# Minibinder design review: a SnoaL-like domain-containing protein

The target was a SnoaL-like domain-containing protein from Actinomycetes, possibly a single domain of it.

Target sequence: MTARRIPLEDRLNIQDLYARQSHAIDGGDAAGWARTYTVDGSFISPTFNLTAVGHEELEKFAQTSNDSALARGEQLRHWLNSLVLRPRDADTIDANAYLLILATSVDGTRIDRSLRIEDVITCVGGEWLFISRTVFRDAS

Starting binder: SKEEVKELIEFLEKFLQNAGPYLSDSEKKELEEQLEKLKSAVDKNGDYKEEAKKAFYAFISLFV

All structures and binding effects described here were computed, not measured.

## Helix 3 and the binder's C-terminus

Trial 1, F15A/S61T, was predicted to hurt binding severely. Binder Phe15 had rested on target Phe48, and binder Ser61 on target Thr64. The variant could not be placed reliably. Lost hydrophobic surface at 15 or a branched side chain at 61 could each have been responsible.

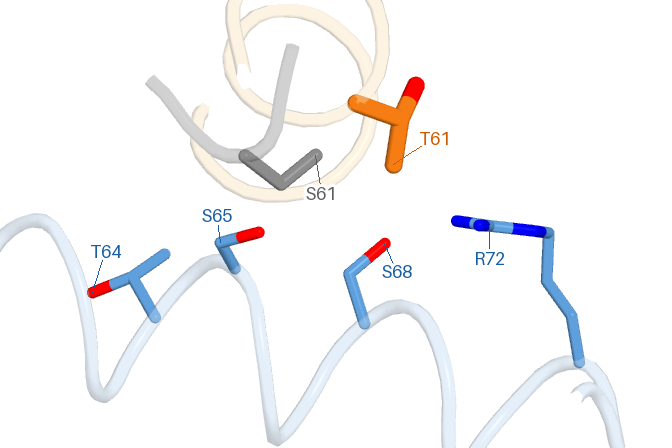
S61T near target Thr64, Ser65 and Ser68, with the old side chain gray, the new one orange and target residues blue. Only one of the repeated predictions is pictured each time, with dashes for its possible hydrogen bonds; some don't hold up in repeat predictions, and the text doesn't count them.

In trial 2, the sequence containing S61R was predicted to bind more loosely than the incumbent, still the starting design. Its placement was uncertain. A long, charged arginine may have been a poor substitute for the small serine against target Thr64.

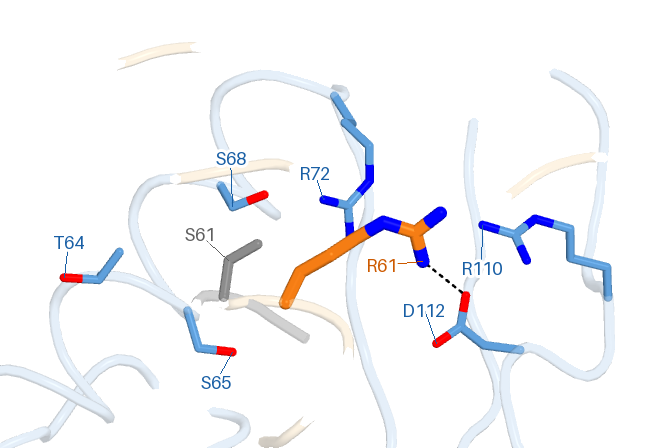
S61R with target Thr64, Ser68, Arg72 and Asp112.

I'd call trial 3, S61H/F63Y, a heavy loser for predicted binding. Binder Phe63 had nestled among target Phe43, Ser45, Leu50 and Phe61. Tyrosine may have brought an unwelcome hydroxyl into that largely nonpolar site, but no dependable complex emerged, and the histidine could also have been at fault.

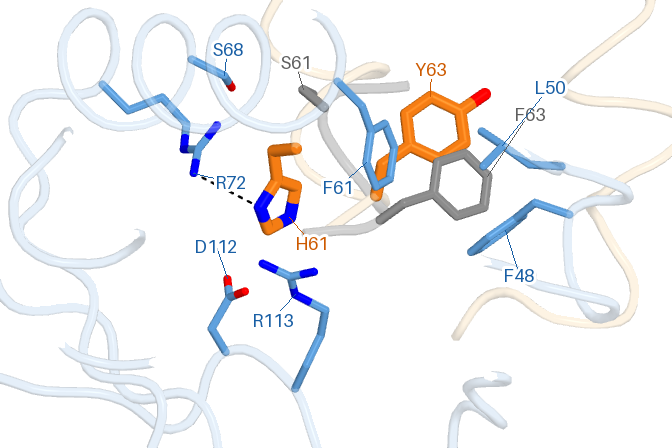
S61H/F63Y with target Phe48, Leu50, Phe61 and Ser68.

In trial 4, Y57L/S61Q, the binder's computed hold on the target was weaker. Binder Tyr57 and Ser61 had both touched target Thor64's side of the interface, packing on Thr64 itself. With no trustworthy model, losing the ring could not be separated from lengthening the serine.

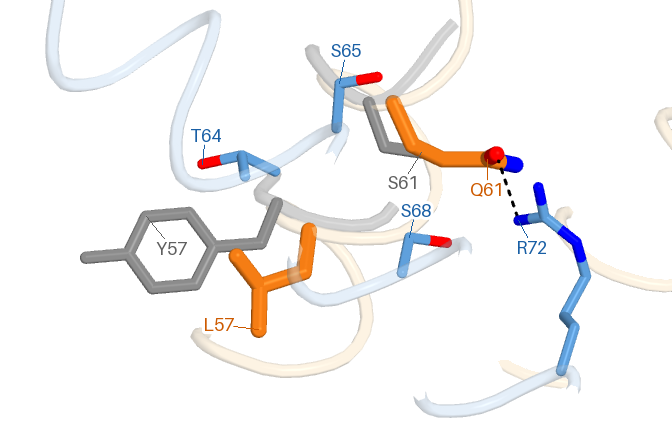
Y57L/S61Q with target Thr64, Ser65, Ser68 and Arg72.

Trial 5 set V64Y against the incumbent, and the variant was predicted to bind far more weakly. The binder's terminal Val64 had occupied a hydrophobic pocket of target Ile25, Trp33, Phe43, Phe61 and Ala62, its backbone hydrogen-bonded to target His78. No reliable binding mode was found with tyrosine, whose ring perhaps did not fit in this setting.

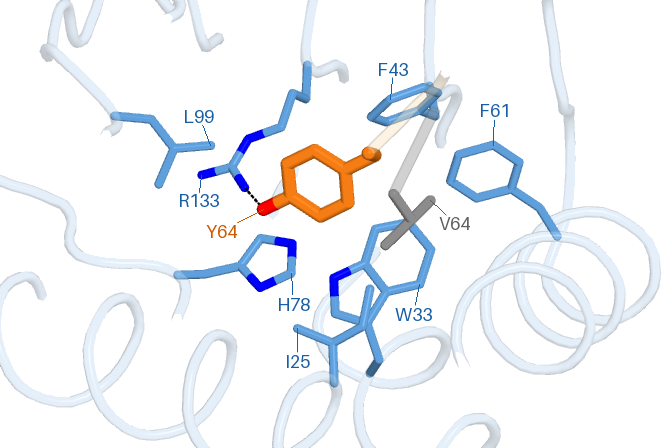
V64Y among target Ile25, Trp33, Phe43, His78 and Arg133.

## Around the target's Phe48 and Arg137

Trial 6, A19Y/S61Y, was computed to be strongly unfavorable. Two small binder residues, Ala19 against target Phe48 and Ser61 against target Thr64, became large aromatics. Crowding at either site was plausible, though the model was too uncertain to show it.

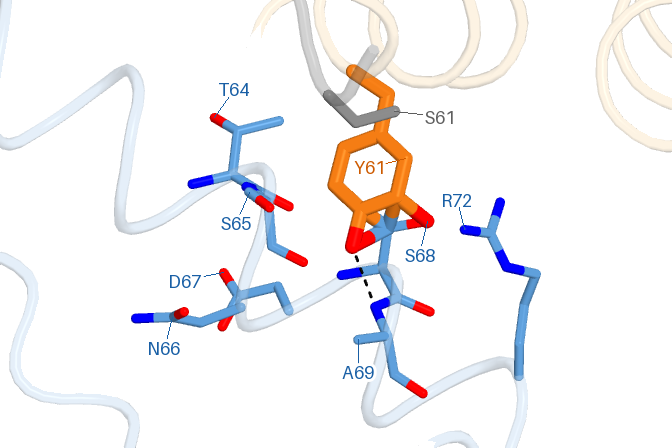
S61Y with target Thr64, Ser65, Ser68 and Arg72.

Trial 7, E27Y, seemed to hurt predicted binding badly. Binder Glu27 had formed a salt bridge with target Arg137 while lying near the like-charged target Asp112. The variant found no convincing placement, suggesting that the bridge was worth more than any relief from repulsion.

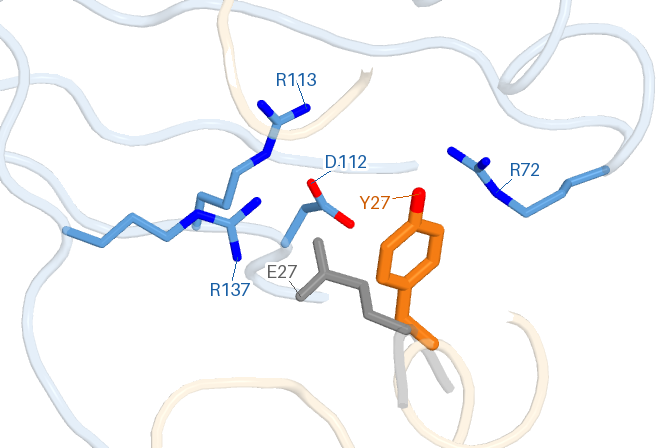
E27Y laid onto the earlier design's pose, with target Asp112, Arg113 and Arg137.

In trial 8, the sequence containing E27D/F63R bound much more loosely in the prediction, and its position on the target was unresolved. Aspartate kept the charge but may have fallen short of target Arg137, while arginine put a charge where binder Phe63 had met mostly nonpolar neighbors. Either might have sufficed.

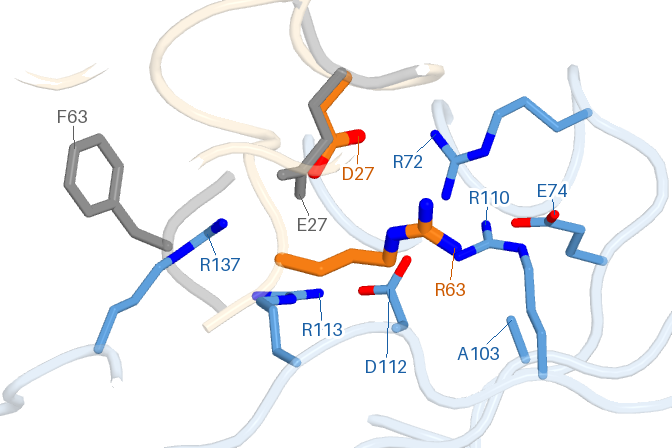
E27D/F63R laid onto the earlier design's pose, with target Asp112, Arg113 and Arg137.

I'd call trial 9, F15I, a winner for predicted binding, and it became the incumbent. Binder Ile15 kept the contact with target Phe48 and added target Leu50. Binder Phe11 also reached Leu50, and binder Leu62 met Phe48. A more compact, still hydrophobic side chain apparently let its neighbors settle closer around this patch.

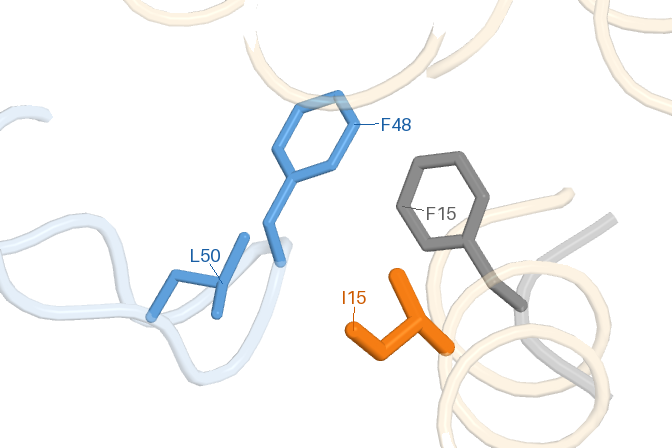
F15I beside target Phe48 and Leu50.

In trial 10, A19S/V64Y, the modelled hold was far weaker than the F15I incumbent's. Binder Ala19 had by now been lying against target Thr47, and binder Val64 had filled its pocket with backbone hydrogen bonds to target Ser65, His78 and Arg113. The variant gave no credible arrangement, so the polar serine's share of the loss was unknown.

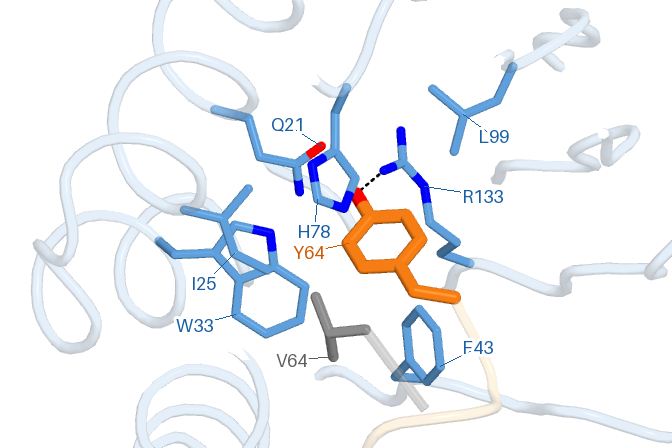
V64Y with target Gln21, Ile25, Trp33, His78 and Arg133.

Trial 11 compared E27Q with the incumbent, and the variant was expected to bind far more weakly. It could not be positioned with confidence. Glutamine is nearly glutamate's size but neutral, so this result, like E27Y, pointed to the charge pairing with target Arg137.

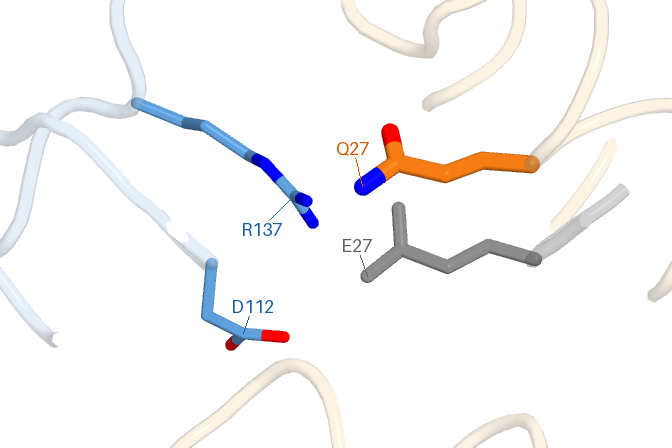
E27Q between target Asp112 and Arg137.

## The hydrophobic pocket and its rim

Trial 12, L62K/V64Y, was unfavorable in the prediction. Binder Tyr64 did enter the pocket, newly reaching target Leu99 and Val135 and hydrogen-bonding to target Arg133. Binder Lys62 still touched target Phe48, but lost the backbone hydrogen bonds to target Arg113 and Arg137 and sat near the positive target Arg72.

Elsewhere, binder Glu30 paired with Arg72 and binder Tyr57 engaged target Ser68, while binder Phe11 and Ile15 left target Leu50 and binder Tyr22 lost its backbone bond to Arg137. The losses and repulsion presumably outweighed the gains.

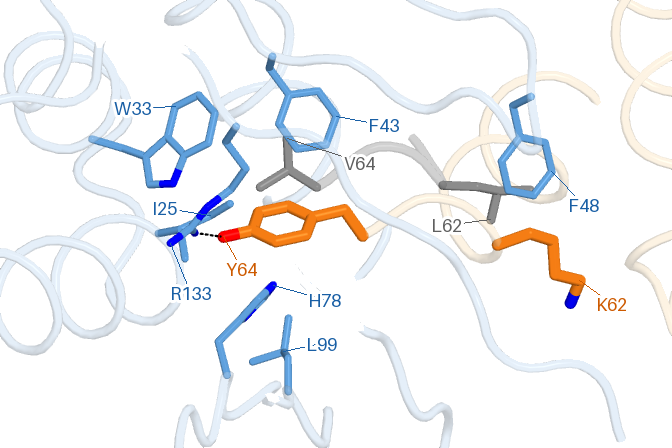
L62K/V64Y with target Trp33, Phe48, His78, Leu99 and Arg133.

Trial 13, F63H, appeared to hurt computed binding severely. No well-defined complex formed. A smaller, more polar ring probably could not replace phenylalanine's packing against target Phe43, Leu50 and Phe61.

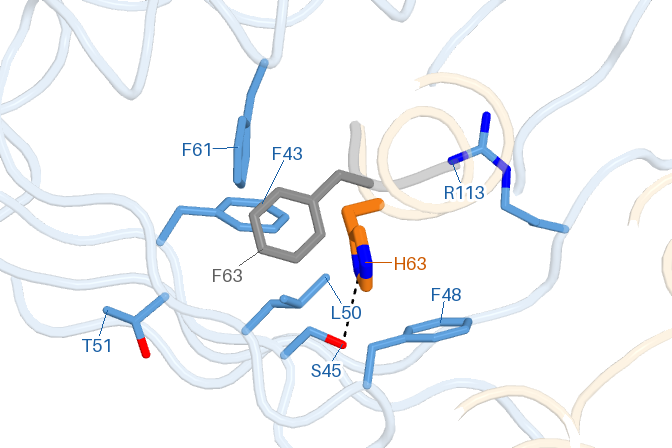
F63H among target Phe43, Ser45, Leu50 and Phe61.

In trial 14, the sequence containing F63W was predicted to bind more loosely. Binder Trp63 retained phenylalanine's target partners and added Phe48, so the contacts did not explain the decline. Together with F63H, it suggested a site closely matched to phenylalanine in size and polarity.

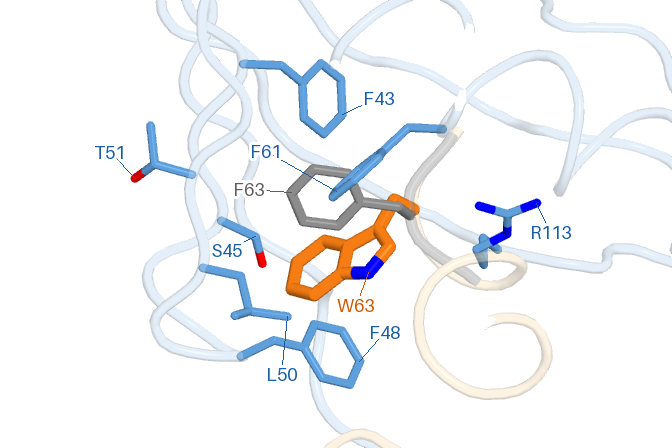
F63W among target Phe43, Phe48, Leu50 and Phe61.

## Helix 1 and the target's Thr47–Leu50 stretch

I'd call trial 15, I15T/A19I, a decided loser for expected binding. Threonine made binder position 15 more polar against target Phe48 and Leu50, while isoleucine added bulk where binder Ala19 had met target Thr47. The predicted complex was too doubtful to tell which mattered.

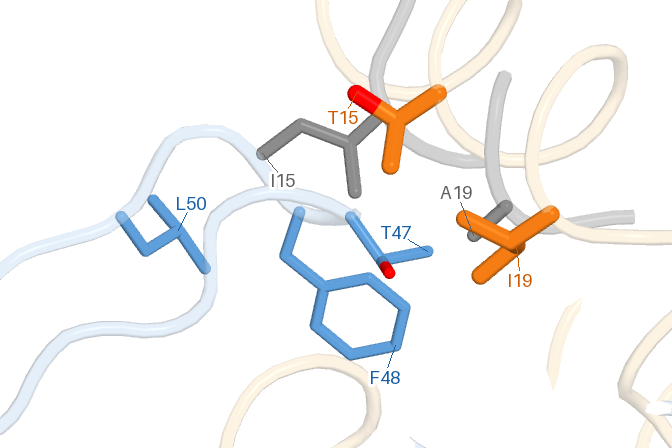
I15T/A19I with target Thr47, Phe48 and Leu50.

In trial 16, Y22H/F63Y, the predicted hold was much weaker. Binder Tyr22 had lain across target Thr47, Arg137 and Ala139, with a backbone hydrogen bond to Arg137. Histidine offered less surface there, and Tyr63 again added a hydroxyl near the target's hydrophobic residues. Without a reliable structure, neither edit could be singled out.

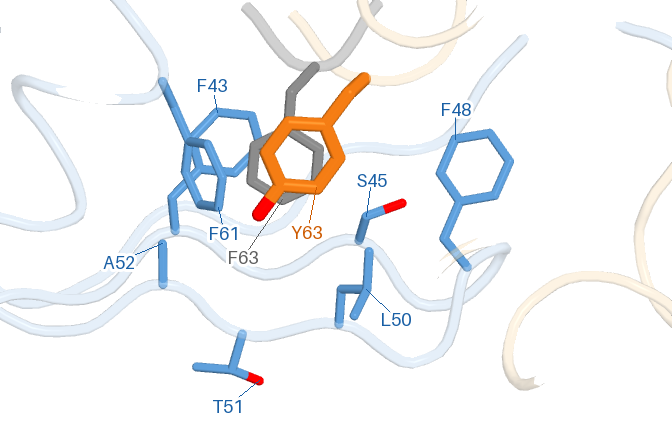
F63Y with target Phe43, Ser45, Leu50 and Phe61.

Trial 17 set F59Y/V64Y against the incumbent, and the variant was predicted to bind far more tightly, so both edits were carried forward. Binder Phe59 had only grazed target Phe48. Tyr59 packed on Phe48 and Leu50 and hydrogen-bonded to the target backbone at Phe48 and Asn49. Binder Tyr64 lay against target Ile25, Trp33, Phe43, His78, Leu99 and Val135 and hydrogen-bonded to target Arg133, though valine's backbone bonds were gone.

The binder also shifted. Its Tyr22 gained target Phe48 and its Ser24 bonded to target Asp112, while its Phe11 and Ile15 left target Leu50 and its Ser61 left target Thr64. Every earlier variant with V64Y had fared worse, so Tyr59 may have supported a position that suited the larger terminal ring. F59Y was never tried alone, however, and the credit belonged to the pair.

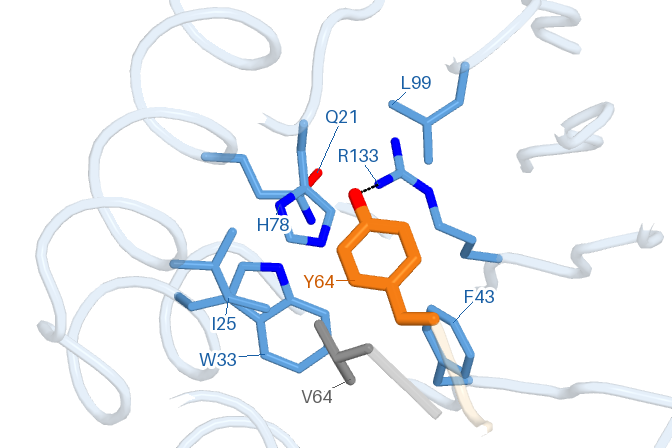
V64Y with target Ile25, Trp33, Phe43, Leu99 and Arg133.

Trial 18, K2L/L12I, was computed to be unfavorable against the new incumbent. Neither binder position touched the target consistently before or after, so the contacts offered no explanation. An effect on helix 1 itself was possible.

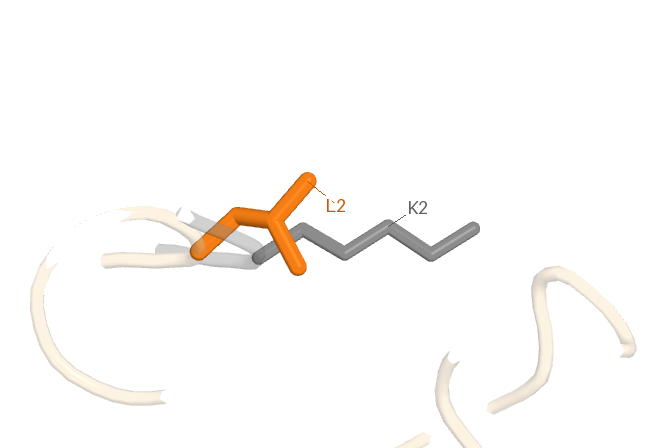
K2L, with no target residue close enough to be drawn.

## What the target wants from a binder

The best design was F15I/F59Y/V64Y, with a confidently modelled interface and far better predicted binding than the start.

Final binder: SKEEVKELIEFLEKILQNAGPYLSDSEKKELEEQLEKLKSAVDKNGDYKEEAKKAFYAYISLFY

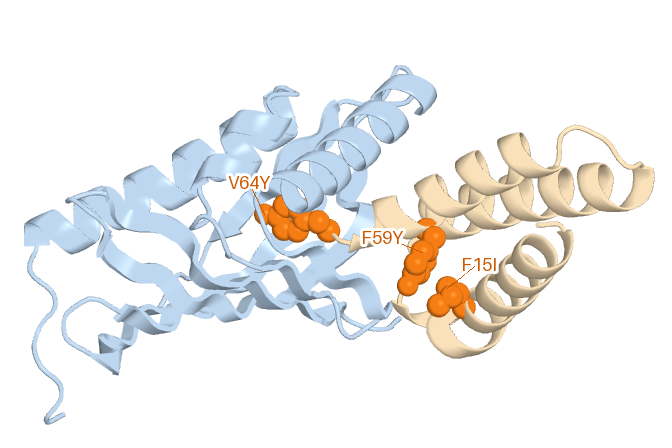
The final complex, with the target pale blue, the binder pale orange and side chains that differ from the start as orange spheres.

The predictions favored an aromatic C-terminal anchor. Binder position 63 did best as phenylalanine, against target Phe43, Leu50 and Phe61. Tyr64 filled the neighboring pocket and reached target Arg133, but paid off only alongside Tyr59, which bonded to the target's Phe48–Asn49 backbone. Those tyrosines are best kept together.

Around target Phe48, the models favored hydrophobic packing from binder Ala19, Tyr22, Leu23 and Leu62, although Ala19, Tyr22 and Leu62 were changed only in pairs and Leu23 was never varied. Isoleucine beat phenylalanine at binder position 15, even though its contacts faded in the final model. Binder position 27 favored glutamate, which finally paired with target Arg113 and Arg137.

The predictions argued against neutralizing Glu27, replacing Phe63 with a more polar or larger residue, and introducing V64Y by itself. Every variant that enlarged binder Ser61 also lost ground, though only arginine was tried alone. Added contacts did not guarantee better predicted binding, and edits away from the interface could still carry a cost.